# Side-chain replacements in a minibinder against a Rhodococcus STAS domain

The target was a STAS domain-containing protein from an unclassified Rhodococcus.

Target sequence: MRIHSHCLDRPLVESARGHLPRRGPTVLAVTGDIDRLDAADFATDLSLAVADAVRTLVVDLTRIGSVESAAGQVLVDALLDAQGRADCGGVALLLVPDEATWRHAMNLPGGPTTHFRCYATVRDAVEARAAELSAHADLDYGVGRRPGD

Starting minibinder: SREERERRIRALRAMLRAFRFLLENLREAFERGNKERVEEQIQKMQQFIRDILREAREIGEEELMRAARELREEFRRVLERVRRSR

Co-folded model of the target and the binder:
């Protein structure tokens, strides 16, 4: 079993509006069983994904298998640290948890929804963020440009 | 191999960071009086610190072994407070 980290580098903005191609959301997906060495490698990949992401990072945990207890603790710590750094960089970290595995392997008071923006699927996370970004863009135009426009 | 040893060291450093986070959560749960959460966390943390100490001993790095022992001592002090409050 292996952890696979994939950055989905797809533009969200169609060129029909004259927009330049832009990077789509970064998706970091974890597949298979996770021991403590895998969790540390994931923490490294997560840190790199936060630094590379443009406005949106989706972390997909729906395909994880068994998680060693020590690994679960490392994953929680890494995710909380990554969220703090993402917030500082203007990146929304969106979590797609596996509820059964989370409850069993990851010891976080209040569960994932207390600490993270959670979605049932990667698609739901991407669509919700795309709508959010569109609303902000419209608001900026509606405010009449920044002061000094 | 050197590469495998470095991977194990990174994992142990990650475990040390995670344990510090759990220790902060334990102190907070204790101060809020959430007895059930405190006892659940203690059981998981007892196993986790044993795993940390075993890995530190196997790696043989003095700096990491020292850090692991310091965390164990901090944990023991919290356990004493919890025991006295029962």

All structures and binding effects described here were computed rather than measured, and may be mistaken.

## 1. R8→P/Q41→L/E55→R

In the binder's first helix, R8 lay near the like-charged target R36. In its second, Q41 grazed target N107 and E55 formed a salt bridge with target R36. Replacing all three was expected to hurt binding severely, and the starting sequence remained the working design. No reliable complex emerged. Proline may have disrupted the helix, or the reversed charge at 55 repelled R36, but the effects could not be separated.

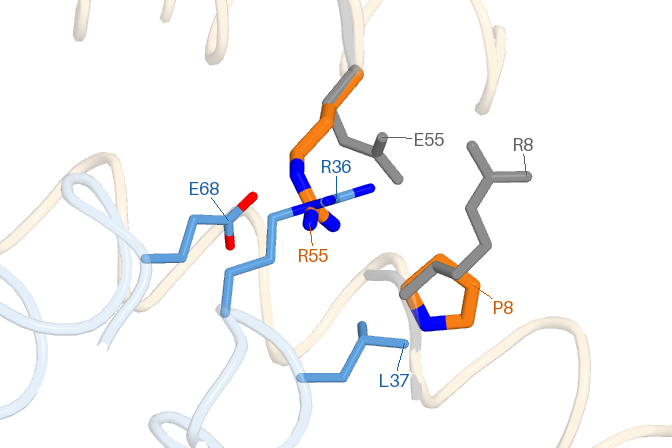
E55→R and R8→P overlaid on the earlier pose near target R36, L37 and E68, with old side chains gray, new ones orange and target residues blue. Dashes in these pictures mark polar contacts in a single prediction; the text counts only contacts that most of the models share.

## 2. E40→Q

Binder E40, in the second helix, had no stable contact with the target. Removing its charge was nevertheless expected to hurt greatly, and the variant was dropped. Its placement on the target became uncertain, a result the contacts did not explain.

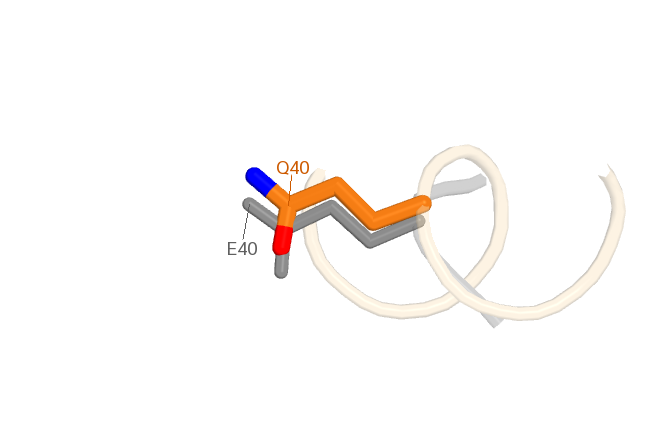
E40→Q, with no target residue close enough to be drawn.

## 3. R7→I

Binder R7, early in the first helix, rested against target L37 and formed salt bridges with D38 and D41. Isoleucine here was expected to hurt badly, so arginine stayed. The variant had no dependable binding mode, probably because a hydrocarbon side chain could not pair with the two aspartates.

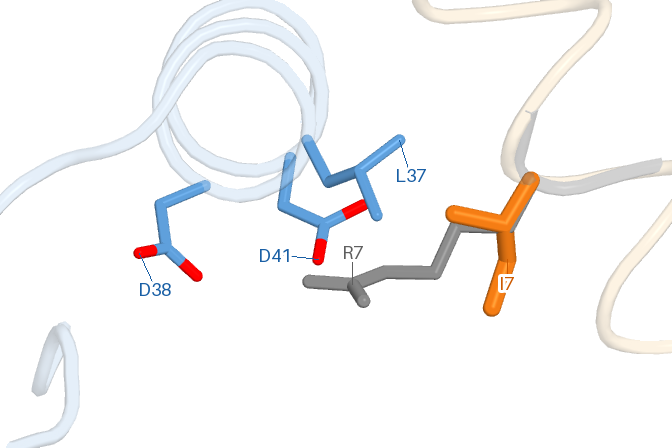
R7→I overlaid on the earlier pose beside target L37, D38 and D41.

## 4. R7→M

Methionine offered a longer, more flexible substitute for the same arginine, which touched target L37, D38 and D41. It too was expected to hurt severely and was discarded. The complex was again unresolved, suggesting that reach and nonpolar surface could not replace the positive charge.

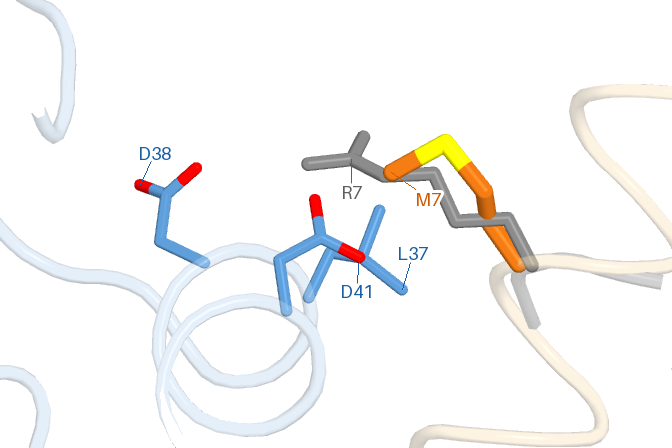
R7→M overlaid on the earlier pose beside target L37, D38 and D41.

## 5. R37→A

Binder R37, in the second helix, lay against P109 in a target loop. Shortening it to alanine was expected to help, and this variant became the working design. A37 made no lasting target contact, so the gain may have come from removing a bulky, charged group from beside the nonpolar proline ring.

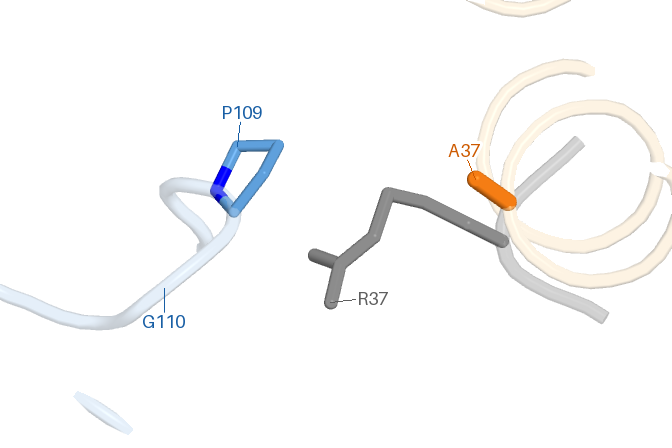
R37→A beside target P109 and G110.

## 6. E40→Q

With alanine now at 37, binder E40 brushed target N107. Glutamine was expected to make no real difference this time and was not retained. Q40 had no persistent target contact, and binder R17 lost its contact with target D81. The contrast with variant 2 suggested a dependence on context: E40 may have been needed to balance R37, one helical turn away.

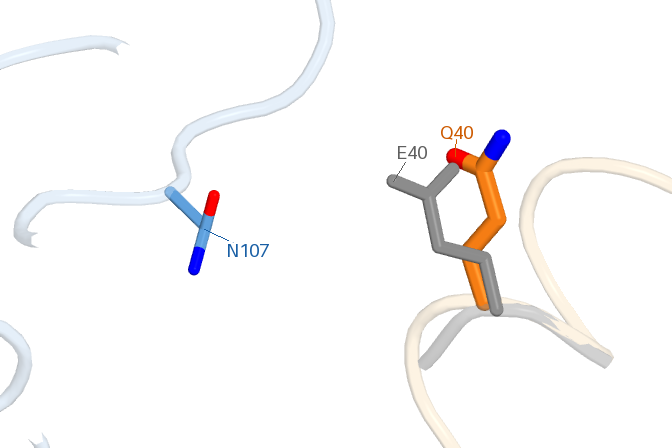
E40→Q near target N107.

## 7. Q41→L

Binder Q41 made only glancing contact with target N107. Leucine was expected neither to help nor to hurt, and the working design stood. L41 did not engage the target consistently, so its nonpolar surface apparently went unused.

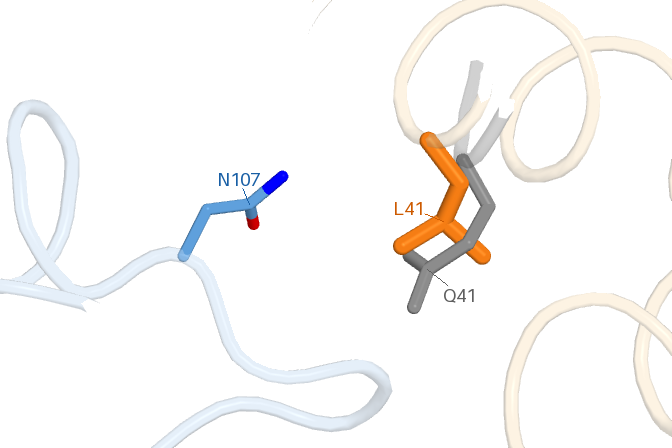
Q41→L near target N107.

## 8. Q41→R

The same binder glutamine, at the edge of target N107, was next replaced by arginine. This was expected to hurt greatly and was rejected. No trustworthy pose remained. Since glutamine and leucine were both tolerated, the target loop may have been unable to accommodate the extra length or positive charge.

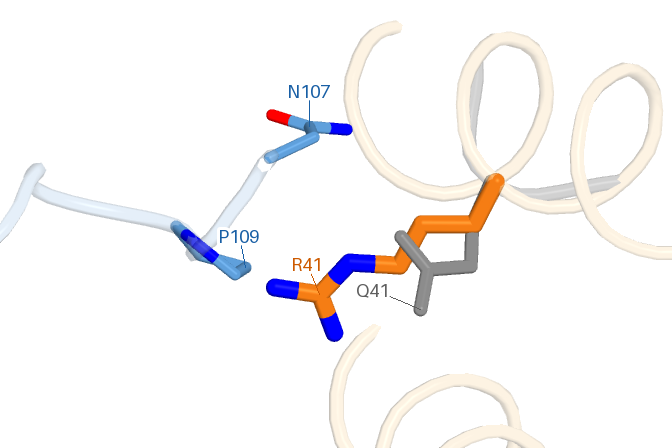
Q41→R overlaid on the earlier pose near target N107 and P109.

## 9. R7→M/F21→H/E55→K

Binder R7 paired with target D38 and D41, F21 in the first helix leaned on target L80, and E55 paired with target R36. Together the replacements were expected to hurt severely, and none was kept. The binder could not be placed with confidence. R7→M had been highly damaging alone, so little could be inferred about the other two.

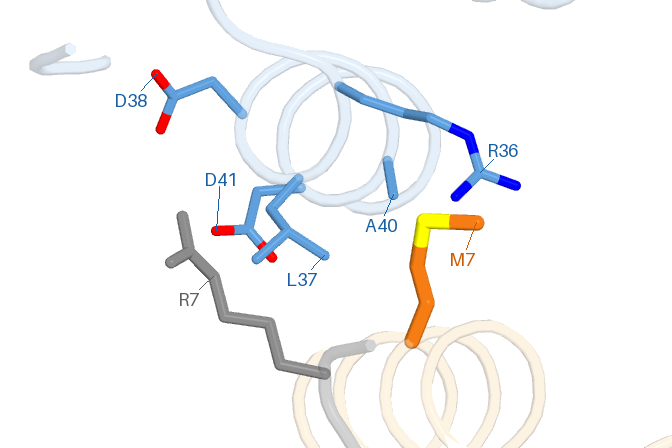
R7→M with target R36, L37, D38, A40 and D41.

## 10. F21→R

The ring of binder F21 contacted target L80, close to the acidic D77. Arginine was expected to help here, and it entered the working design. R21 kept the L80 contact, lay against D77 and formed a salt bridge with it, although binder R17 lost touch with target D81. Arginine probably suited this mixed surface because its aliphatic stem could cover the leucine while its charged tip reached the aspartate.

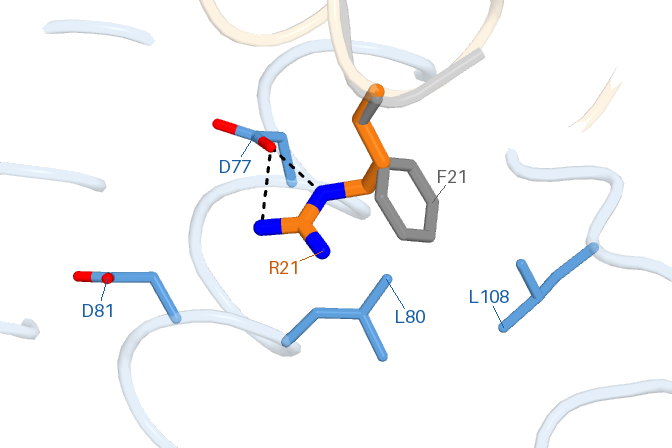
F21→R among target D77, L80, D81 and L108.

## 11. R8→H

In the working design, binder R8 only skimmed target L37. Histidine was expected to leave binding essentially unchanged and was not adopted. H8 settled against L37, and binder E55 gained a packing contact with target R36, but these additions evidently counted for little.

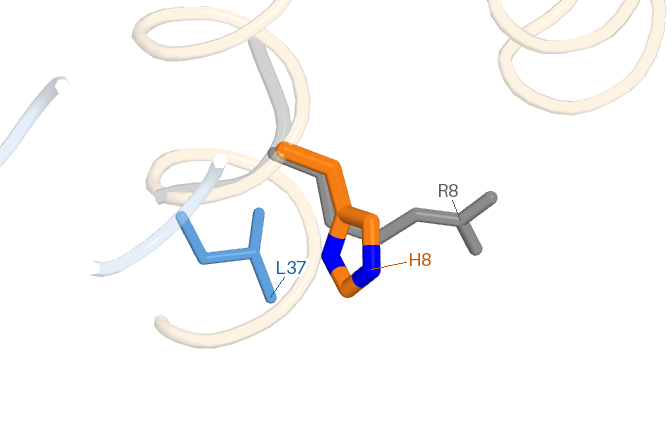
R8→H beside target L37.

## 12. R13→P

Binder R13 sat within the first helix and had no regular partner on the target. Proline was expected to hurt markedly, and the working design was kept. P13 made no stable contact either, but the binder shifted on the target. Lacking a backbone amide hydrogen, proline probably distorted the helix that carried much of the interface.

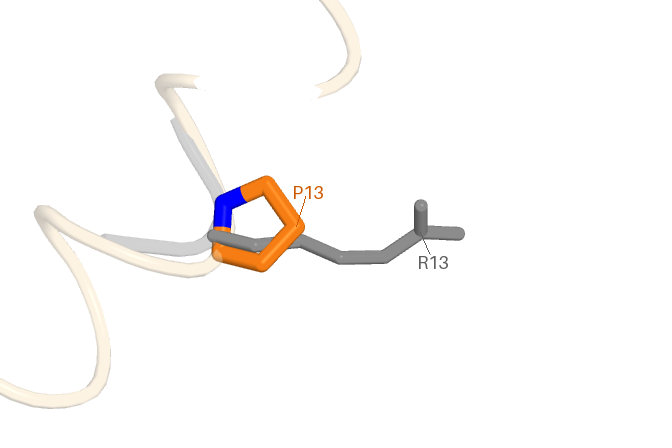
R13→P, with no target residue near enough to be shown.

## 13. M15→K/A18→S/E55→K

In the binder's first helix, M15 lay along target R36 and A18 nestled against target Q73, V74 and D77, while E55 supplied the salt bridge to R36. The combination was expected to hurt severely and was set aside. It yielded no credible complex. Two lysines near R36 may have been repelled, and serine may have suited the snug site at 18 poorly, though no replacement was tested alone.

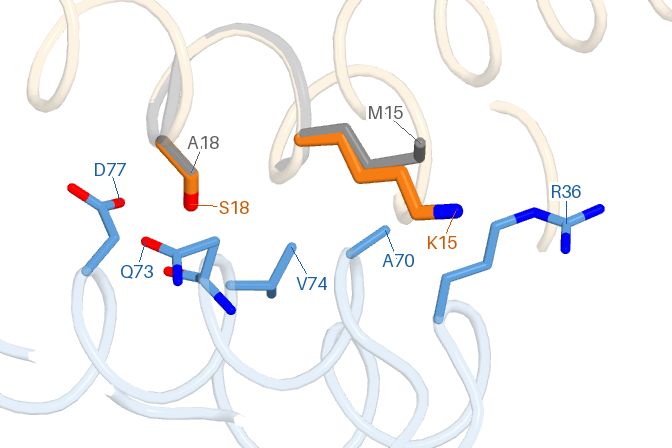
A18→S and M15→K overlaid on the earlier pose with target R36, A70, Q73, V74 and D77.

## 14. E40→Q/Q41→L/K44→G

These binder positions clustered in the second helix, where E40 and K44 lightly touched target N107 and Q41 now had no steady partner. The three replacements together were expected to help, and all passed into the working design. Q40, L41 and the previously introduced A37 now pressed against target P109, while G44 grazed Q73 and N107.

E40→Q and Q41→L had each been neutral after R37→A. Removing the lysine side chain may have let the helix approach the loop, bringing both within reach of the proline. K44→G was never tested alone, however, so the gain could be assigned only to the combination.

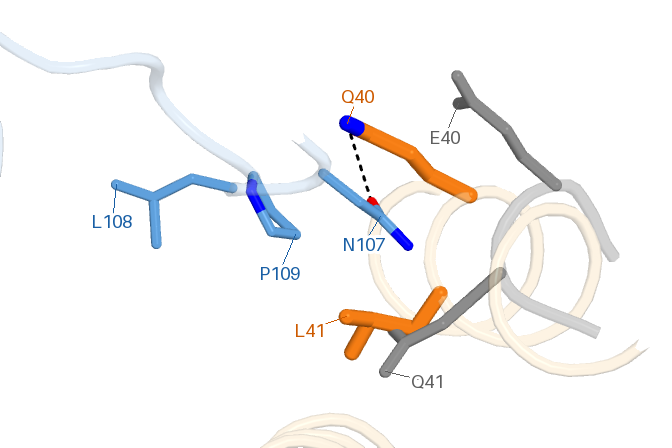
E40→Q and Q41→L beside target N107, L108 and P109.

## 15. L22→Q

Binder L22, in the first helix, sat against target Q73. A large loss attended its replacement: glutamine was expected to hurt binding severely, and leucine was retained. No well-defined pose was found. Although Q73 is polar, its methylene groups offer a packing surface, which leucine probably covered better than another amide could.

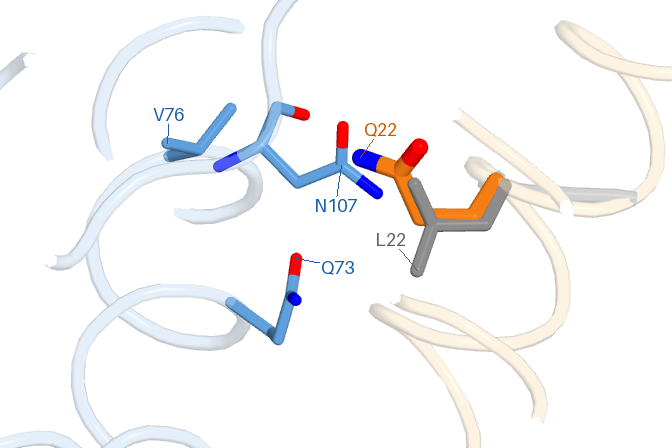
L22→Q overlaid on the earlier pose near target Q73, V76 and N107.

## 16. G44→Y

Binder G44 had only slight contact with target Q73 and N107. Installing tyrosine was expected to hurt, and glycine stayed. Y44 packed against N107, but binder A37 and Q40 lost target P109, and binder M15 lost target V74. The ring seemed to hold the partners apart, much as the original lysine may have done.

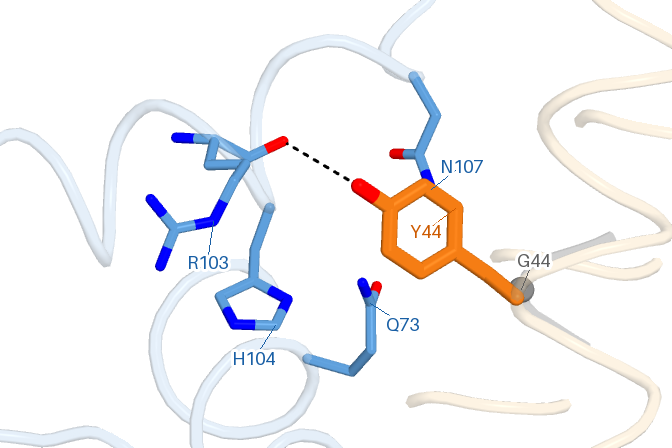
G44→Y among target Q73, R103, H104 and N107.

## 17. R7→V/R21→H/L41→Q

Binder R7 bridged to target D38 and D41, R21 engaged target D77 and L80, and L41 covered target P109. Replacing all three was expected to hurt profoundly, so the working design went unchanged. The complex could no longer be modelled reliably. Losing both arginines' salt bridges was a plausible cause, consistent with the earlier results at position 7, but the individual contributions were unknown.

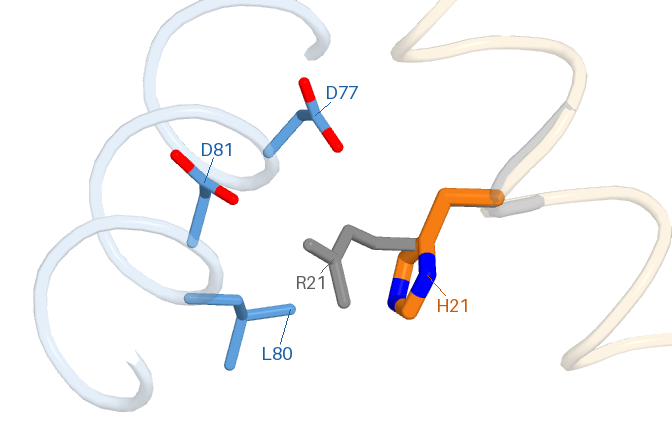
R21→H overlaid on the earlier pose beside target D77, L80 and D81.

## What the predictions favored

The best design was variant 14, which carried F21→R/R37→A/E40→Q/Q41→L/K44→G. It was predicted to bind far better than the starting design, through a confidently modelled interface.

Final sequence: SREERERRIRALRAMLRAFRRLLENLREAFERGNKEAVEQLIQGMQQFIRDILREAREIGEEELMRAARELREEFRRVLERVRRSR

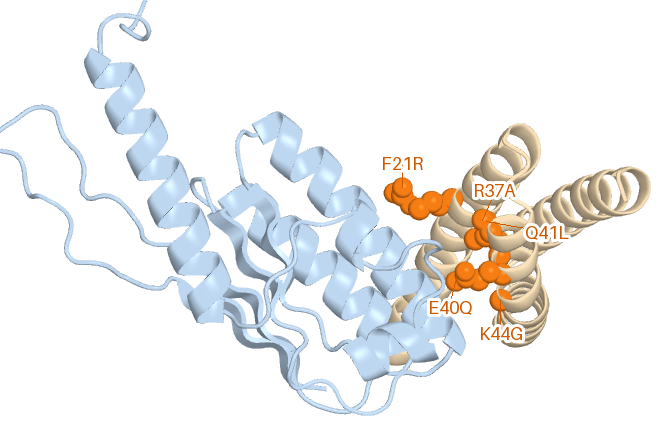
The final complex, with the target pale blue, the binder pale orange and side chains that differ from the start as orange spheres.

The predictions favored a first helix with arginines at binder positions 7 and 21, the former reaching target D38 and D41 and the latter spanning D77 and L80. Along this helix, nonpolar side chains supplied the packing: A11 against target L37, A14 against V74, M15 against R36 and V74, A18 against D77 and L22 against Q73. Of these, only L22 was tested alone.

On the second helix, they favored uncharged residues at 37, 40 and 41 around target P109, combined with glycine at 44. Binder F48 lay against target A70 and Q73, and E55 paired with target R36, though neither contribution was isolated.

They disfavored nonpolar replacements at 7, proline within the first helix, glutamine at 22, arginine at 37 or 41 and a bulky ring at 44. Every variant with a positive charge at 55 also fared poorly, although always alongside other replacements.